# A nanobody against a Corynebacterium pentapeptide repeat protein

The target, eight pentapeptide repeats from Corynebacterium, possibly one domain of a larger protein: MKSVKSGITRPVLKGGMIESISFEGEDLSNLLSGSAYFRLVSFERAVLVKANFIGSEFKGVSFAFADLRRARFDATNAYDCDFRGADVRGALLPGKPEEYAHHEGMIYDETTEFEY

The starting nanobody, numbered sequentially along its chain: QVQLVESGGGLVQPGGSLRLSCVASGFTISSNTMNWFRQAPGKEREFVAGVGKSGGRTYYADSVKGRFTVSRDDAKNTVYLQMNSLKPEDTGVYYCKRIQRGNGIELWGQGTQVTVSS

Modelled complex:
Amino acid sequence: MKSVKSGITRPVLKGGMIESISFEGEDLSNLLSGSAYFRLVSFERAVLVKANFIGSEFKGVSFAFADLRRARFDATNAYDCDFRGADVRGALLPGKPEEYAHHEGMIYDETTEFEY
Amino acid sequence: QVQLVESGGGLVQPGGSLRLSCVASGFTISSNTMNWFRQAPGKEREFVAGVGKSGGRTYYADSVKGRFTVSRDDAKNTVYLQMNSLKPEDTGVYYCKRIQRGNGIELWGQGTQVTVSS
């Protein structure tokens, strides 16, 4: 398990497998966690403003009610992921809401981008 | 069956350039985001660059932005990585990866070695 880097304002989760862990309610603004494989992870209600997940993969991950404003999911894949109630304004997300396991109540607008 | 084959690696001096190719067979890349990763000895592989499907965006890790250019030629079923201003820290095995939507099996190439050394 990769730890959040201490002593700076930008948390880091290094690449590799991140599995079966909860970051529920954590403030992970500006998180750097590219090139990682997330499986069965919860970011429920986490603050992920401007988090950078470039090149990562997500399987069975919950972002329900997370603050994902301006988050970057560039070059990622998401399978069986929950985005219910997530705020994704200004974010770039993998795929389309119809492809997510759950997407009811997502907050998005014209600044939100979906890539697939 | 399906595969990705990288080529173009080699030994180059700092400041030099290399162009990597990734040729896909058994499927067409036109509907896929295609990524490049690299792995130095003893380190985890890391994202380098990616290109979205036709008309799509290019993406770069901060460490290579401005020096590397990723591109695709769907007619040749090939992805390229142009690497300029190479540094010793760019040394590693470079892998091409298909981003498969859904619960598909990951598809990686075998890798091509890039060594930047004087």
């Amino acid at each position: 398990m990769k730890s959040v880097k201490s002593g700076i304002t930008r948390p880091v989760l290094k690449g590799g497998m991140i599995e079966s862990i909860s970051f529920e309610g954590e403030d992970l603004s500006n998180l750097l966690s590219g090139s990682a494989y997330f499986r069965l992870v919860s970011f429920e209600r986490a603050v992920l403003v401007k988090a950078n997940f470039i090149g990562s993969e997500f399987k069975g991950v919950s972002f329900a009610f997370a603050d994902l404003r301006r988050a970057r999911f560039d070059a990622t894949n998401a399978y069986d992921c929950d985005f219910r109630g997530a705020d994704v304004r200004g974010a770039l997300l993998p795929g389309k809401p119809e492809e997510y396991a759950h997407h009811e109540g997502m907050i998005y607008d014209e600044t939100t981008e979906f890539e697939y | 069956q399906v595969q990705l084959v990288e080529s173009g690696g080699g030994l180059v001096q700092p400041g030099g350039s290399l162009r990597l190719s990734c040729v896909a067979s058994g499927f067409t890349i036109s509907s896929n985001t295609m990524n490049w990763f690299r792995q130095a000895p003893g380190k985890e592989r890391e994202f380098v660059a990616g290109v979205g499907k036709s008309g799509g965006r290019t993406y770069y890790a901060d460490s290579v932005k401005g020096r590397f250019t990723v591109s695709r030629d769907d007619a040749k079923n090939t992805v390229y990585l142009q690497m300029n201003s190479l540094k010793p820290e760019d040394t590693g095995v470079y892998y091409c990866k298909r981003i498969q939507r859904g619960n598909g099996i990951e598809l990686w190439g075998q890798g091509t070695q890039v060594t930047v050394s004087s």

Every structure and effect described here is computed by structure prediction, and none is measured.

## Step 1

The binder takes methionine in place of Thr33, valine in place of Asn35, tyrosine in place of Gly52 and leucine in place of Asn103. Predicted binding gets far worse, and the starting design remains the parent, the best design so far.

No reliable complex emerges. In the parent, Asn35 in CDR1 hydrogen-bonds to the backbone of the target's Ala75, while the other three positions only graze the target. Valine's side chain cannot make that bond, and the larger residues may crowd the interface, but the four effects cannot be separated.

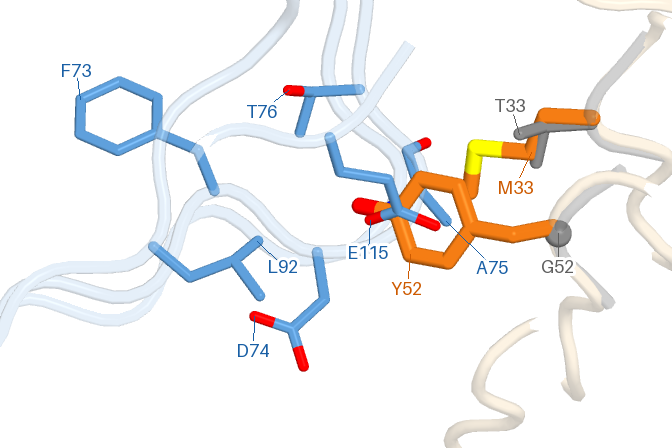
Tyrosine in place of Gly52 and methionine in place of Thr33, laid onto the parent's pose near the target's Asp74, Ala75 and Glu115, with old side chains gray, new ones orange and target residues blue. Throughout, dashed lines are the polar contacts of just the one model drawn; some don't hold up in repeat predictions, and the text doesn't count them.

## Step 2

Proline in place of Gly104, in CDR3, enhances predicted affinity, and this design becomes the parent.

The glycine only brushes the target's Lys59. The proline hydrogen-bonds to that lysine through its backbone and rests against the target's Tyr79. Proline restricts backbone motion and offers a nonpolar ring that suits an aromatic neighbor, so it plausibly steadies the loop while adding contact.

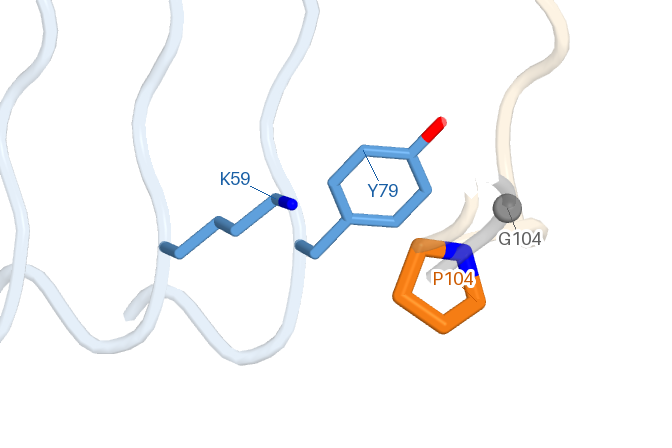
Proline in place of Gly104, with the target's Lys59 and Tyr79.

## Step 3

Once tryptophan is introduced in place of Tyr59 and lysine in place of Arg101, the nanobody is predicted to be a weaker binder. The parent stays.

In CDR2, tryptophan preserves the tyrosine's packing against the target's Asp74, Ala75 and Glu115, but its hydrogen bond goes to Asp74 instead of Glu115. In CDR3, lysine keeps the salt bridge to the target's Glu99, yet loses arginine's contacts with Gly95 and Tyr116 and its bond to the Glu115 backbone. Preserving charge and aromatic character is apparently not enough, though either edit could be responsible.

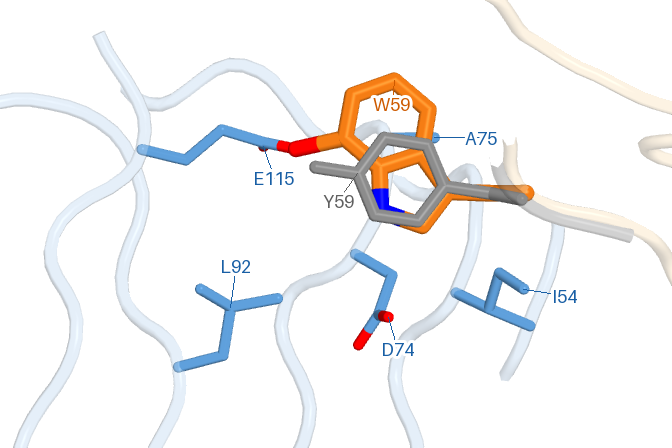
Tryptophan in place of Tyr59, with the target's Asp74, Ala75 and Glu115.

## Step 4

A design with lysine in place of Asn35 and leucine in place of Tyr59 falls far below the parent in predicted binding and is set aside.

Its placement on the target is uncertain. Lysine puts a long, charged side chain where a short amide meets the backbone of the target's Ala75, and leucine lacks the hydroxyl that bonds to the target's Glu115. Both polar contacts are put at risk together.

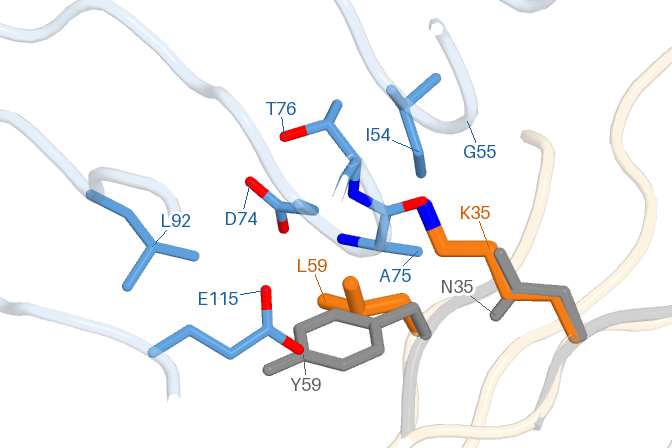
Leucine in place of Tyr59 and lysine in place of Asn35, laid onto the parent's pose near the target's Asp74, Ala75 and Glu115.

## Step 5

This step puts isoleucine in place of Asn35, tyrosine in place of Lys53, valine in place of Ile99 and serine in place of Arg101. Predicted affinity worsens sharply, so the parent is kept.

No dependable pose is found. All four original residues touch the target: Asn35 at Ala75, Lys53 at Tyr116, Ile99 at Asn77, and Arg101 at Glu99 and nearby residues. Isoleucine has no side-chain hydrogen-bonding group and serine cannot form a salt bridge, so several losses may add up.

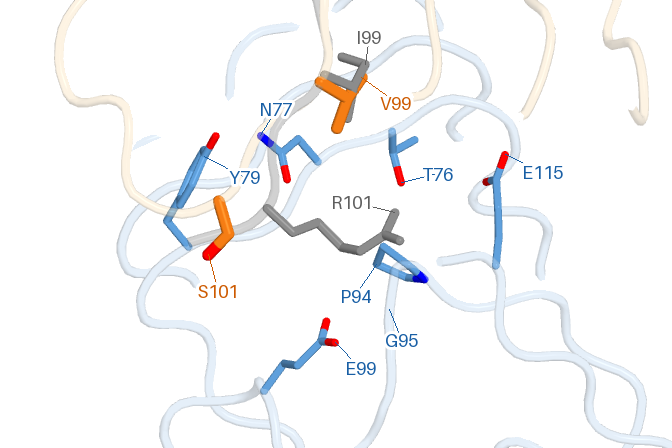
Serine in place of Arg101 and valine in place of Ile99, laid onto the parent's pose near the target's Asn77, Gly95 and Glu99.

## Step 6

In the mutant with tryptophan in place of Lys53 and histidine in place of Ile99, predicted binding is greatly diminished. Neither edit is retained.

In the parent, Lys53 in CDR2 lies against the target's Tyr116, and Ile99 in CDR3 against its Asn77. Rigid rings may fit poorly where these aliphatic chains sit, but without a trustworthy complex the cause stays open.

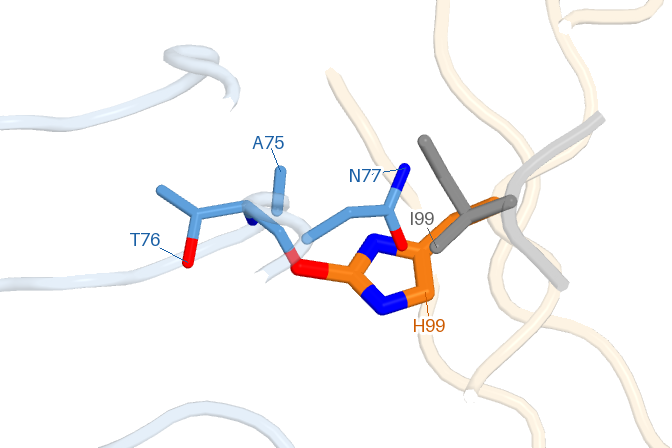
Histidine in place of Ile99, with the target's Ala75, Thr76 and Asn77.

## Step 7

When it comes to arginine in place of Gly52, predicted binding gets worse, and the parent is unchanged.

This CDR2 glycine has no consistent contact with the target. Arginine reaches the target's Glu115 and packs against it, but forms no salt bridge despite the opposite charges. The added contact does not explain the decline.

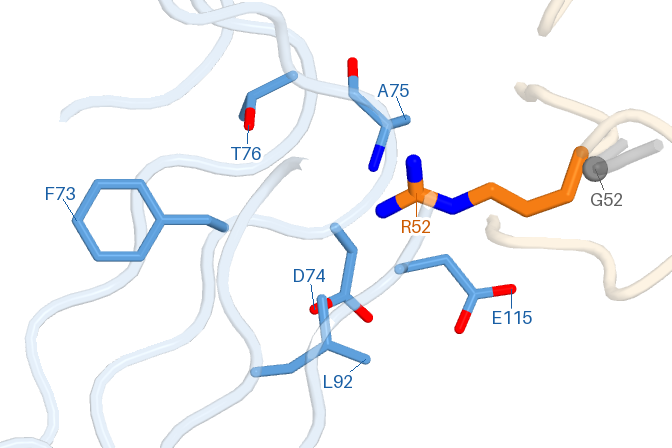
Arginine in place of Gly52, with the target's Asp74, Leu92 and Glu115.

## Step 8

Serine in place of Ile99, together with tyrosine in place of Arg101, greatly reduces predicted affinity. The pair is discarded.

The complex cannot be modelled with confidence. Serine offers less surface than isoleucine to the target's Asn77, and tyrosine has no positive charge to pair with the target's Glu99. Either change could loosen the hold of CDR3.

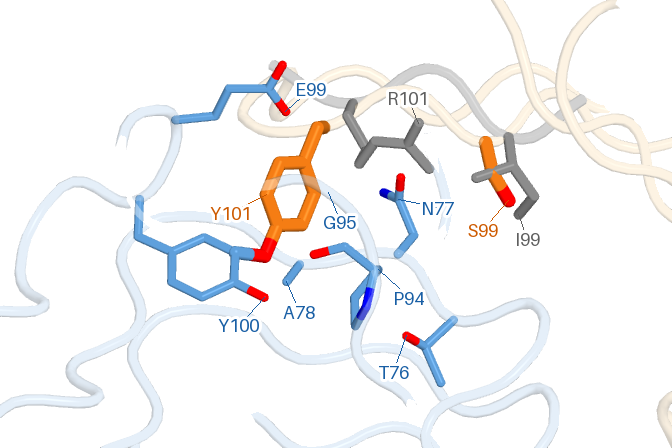
Tyrosine in place of Arg101 and serine in place of Ile99, with the target's Asn77, Gly95 and Glu99.

## Step 9

With arginine in place of Asn35 and tyrosine in place of Arg57, the nanobody becomes a far weaker binder in the prediction. The parent stands.

No convincing pose appears. Tyrosine removes a like-charge approach to the target's Arg72, but also gives up the salt bridge to its Glu113. Both nonpolar and positive replacements for Asn35 have now accompanied large losses. This suggests that a small polar group suits the target's Ala75 backbone, although position 35 has not been changed alone.

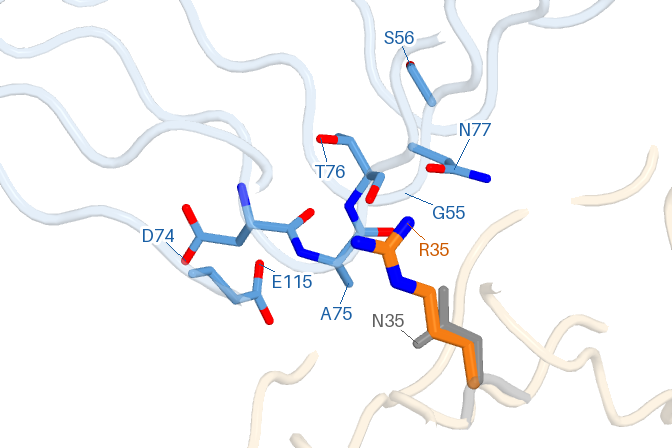
Arginine in place of Asn35, laid onto the parent's pose near the target's Asp74, Ala75 and Thr76.

## Step 10

The next design has isoleucine in place of Lys53, asparagine in place of Arg101, glutamine in place of Gly102 and leucine in place of Pro104. It is predicted to underperform the parent by a wide margin and goes no further.

Its binding position is unresolved. The edits remove the charge that pairs with the target's Glu99 and the proline ring that lies on its Tyr79, while altering lesser contacts with Tyr116 and Tyr79. CDR3 may lose both an anchor and its shape.

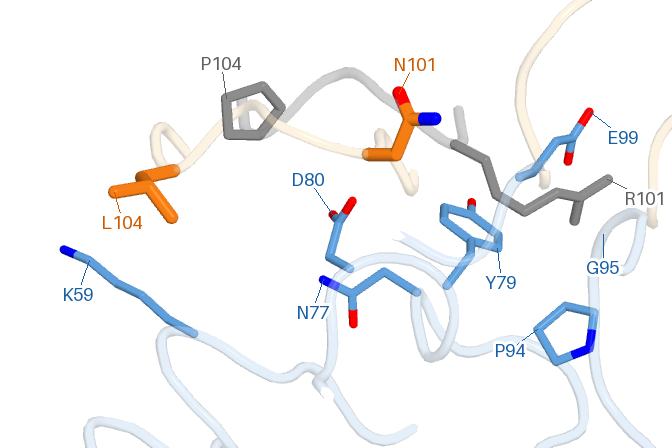
Asparagine in place of Arg101 and leucine in place of Pro104, with the target's Lys59, Tyr79 and Glu99.

## Step 11

Here the only edit is valine in place of Tyr59. Predicted affinity worsens, and the parent is retained.

Valine touches the target's Ile54 and Asp74, but loses the packing against Ala75 and Glu115 and the hydrogen bond to Glu115. The binder's Arg57 gains contact with the target's Leu92. In this parent, those gains seem too small to make up for the weaker hold on Glu115.

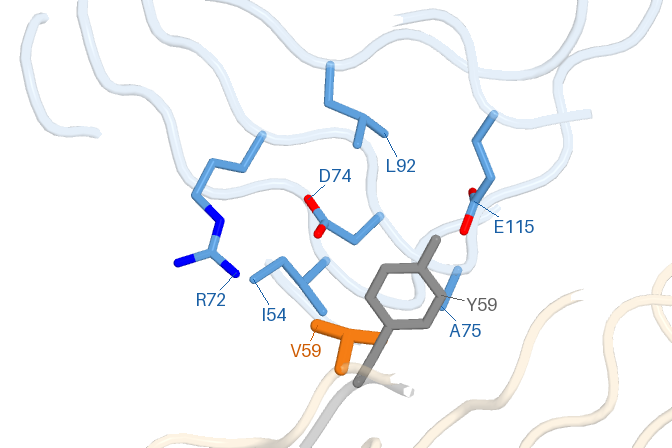
Valine in place of Tyr59, with the target's Ile54, Asp74, Ala75 and Glu115.

## Step 12

The mutant with asparagine in place of Thr33 shows enhanced predicted binding and becomes the parent.

The CDR1 threonine hardly reaches the target's Glu115. Asparagine, whose amide extends a little farther, hydrogen-bonds to the backbone of the target's last residue, Tyr116. The binder's Arg101 also gains a bond to the target's Asn77. These two polar contacts probably account for the improvement.

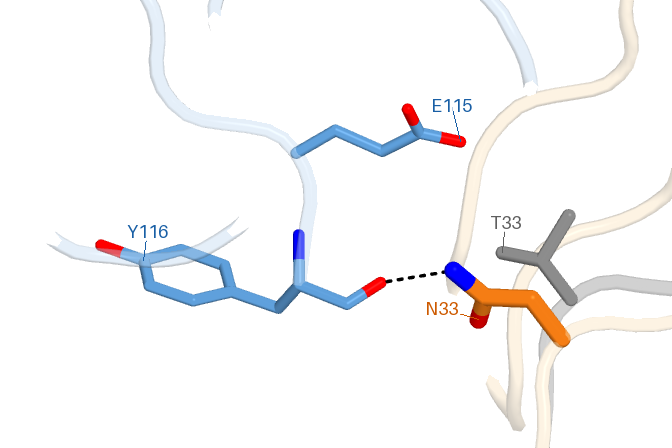
Asparagine in place of Thr33, with the target's Glu115 and Tyr116.

## Step 13

For leucine in place of Gly102 and aspartate in place of Pro104, predicted binding gets far worse. The parent is kept.

No reliable pose results. Aspartate might seem a good partner for the target's Lys59, but the existing bond to that lysine comes from the binder's backbone, and the proline ring supplies the packing against the target's Tyr79. Losing that ring, or adding bulk at a glycine close to Tyr79, may distort the loop.

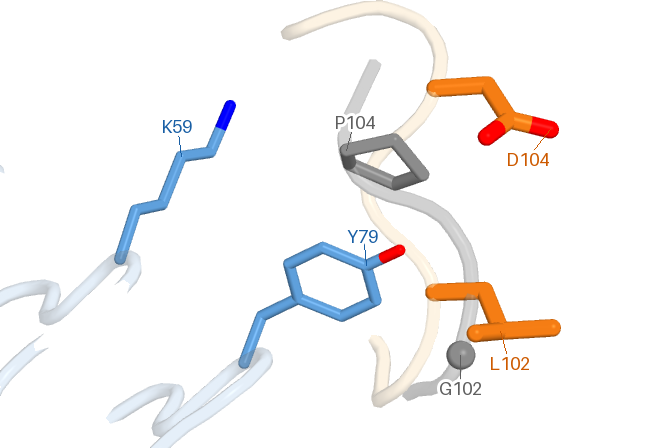
Aspartate in place of Pro104 and leucine in place of Gly102, with the target's Lys59 and Tyr79.

## Step 14

Arginine in place of Gly52, combined with serine in place of Asn103, enhances predicted affinity. Both edits pass into the new parent.

Arg52 packs against the target's Glu115 and bonds to its Tyr116 backbone. Where Asn103 only skims the target's Tyr79, Ser103 makes a backbone hydrogen bond to the target's Asn77, as Gly102 now does too. The binder's Arg101 gains packing against Glu99 while giving up contacts with Thr76, Asn77 and Pro94.

The same arginine lowers predicted binding in step 7. The difference may come from Ser103, from the inherited Asn33, or from both.

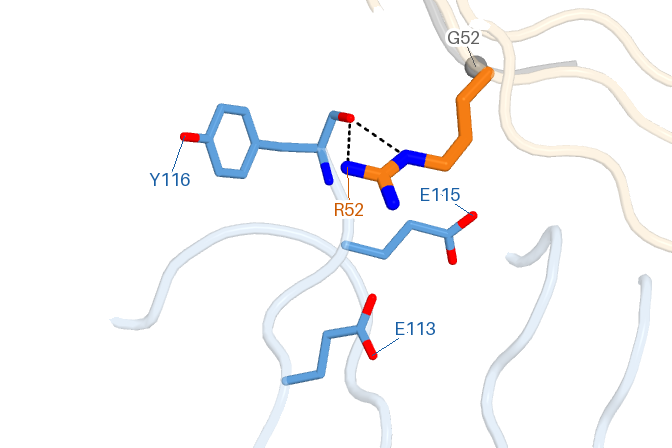
Arginine in place of Gly52, with the target's Glu113, Glu115 and Tyr116.

## Step 15

Once the binder has serine in place of Lys53, lysine in place of Arg57, valine in place of Tyr59 and valine in place of Gln100, it is predicted to bind more tightly. This design becomes the parent.

Position 53 stays marginal beside the target's Tyr116. Lys57 keeps the salt bridge to the target's Glu113 without the close approach to Arg72. Val100 adds a backbone hydrogen bond to the target's Asn77, which glutamine scarcely touches, while Arg101 moves near the like-charged Lys96 of the target.

Val59 contacts only the target's Asp74, but Arg52 gains a salt bridge to Glu115. The arginine may be taking over the tyrosine's job, which would explain why valine is tolerated here and not in step 11. No single edit can be credited.

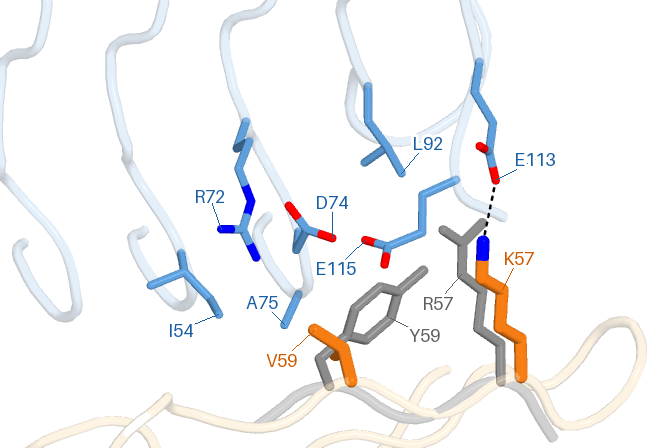
Valine in place of Tyr59 and lysine in place of Arg57, with the target's Arg72, Asp74, Glu113 and Glu115.

## Step 16

A design with glycine in place of Arg52, leucine in place of Gly102, tryptophan in place of Ser103 and glycine in place of Pro104 falls far short of the parent in predicted binding. The parent stays.

The complex is again uncertain. Glycine at 52 forfeits salt bridges to the target's Glu113 and Glu115. The other edits add bulk where the binder's backbone bonds to the target's Asn77, and remove the proline from its Tyr79. Both CDR2 and CDR3 probably suffer.

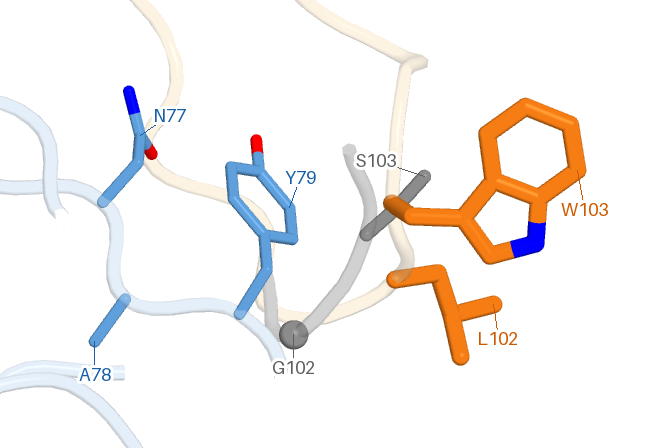
Tryptophan in place of Ser103 and leucine in place of Gly102, with the target's Asn77, Ala78 and Tyr79.

## What this target wants from a binder

The best design is that of step 15, which has a confidently modelled interface and is predicted to bind far better than the start: QVQLVESGGGLVQPGGSLRLSCVASGFTISSNNMNWFRQAPGKEREFVAGVRSSGGKTVYADSVKGRFTVSRDDAKNTVYLQMNSLKPEDTGVYYCKRIVRGSPIELWGQGTQVTVSS

It differs from the start at Asn33, Arg52, Ser53, Lys57, Val59, Val100, Ser103 and Pro104.

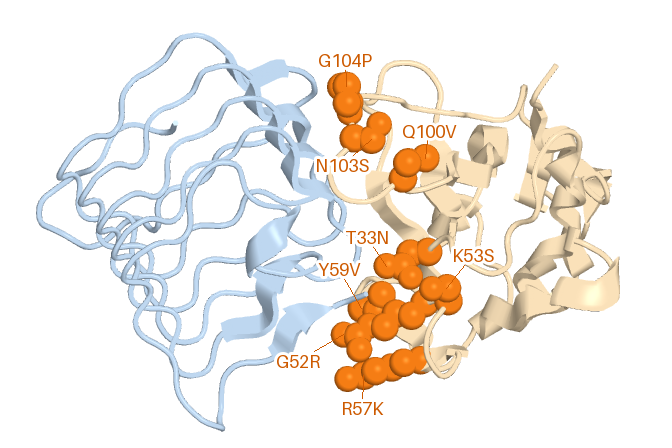
The whole final complex, with the target pale blue, the binder pale orange and the side chains that differ from the start as orange spheres.

The predictions favor positive side chains facing the target's glutamates: the binder's Arg52 at Glu113 and Glu115, Lys57 at Glu113, Lys97 at Glu57 and Arg101 at Glu99. They also favor a CDR3 whose backbone can approach the target. Val100, Gly102 and Ser103 bond to the target's Asn77, with Ile99 packed alongside, and Pro104 bonds to its Lys59 and rests on Tyr79. The binder's Glu106 adds bonds to the target's Tyr37 and Lys59.

In CDR1, small amides are favored. Asn35 holds the target's Ala75 backbone, and asparagine at 33 helps on its own, although its bond to Tyr116 is not evident in the final complex. The framework phenylalanines, never varied, provide packing: Phe47 against the target's Ile54, Gly55 and Ala75, and Phe37 against Gly55.

Designs that replace Asn35, Ile99, Arg101 or Pro104, or enlarge Gly102, all fare worse in the predictions, though always with other edits present. Those changes are best avoided, as is shortening the binder's Tyr59 unless another side chain can engage the target's Glu115.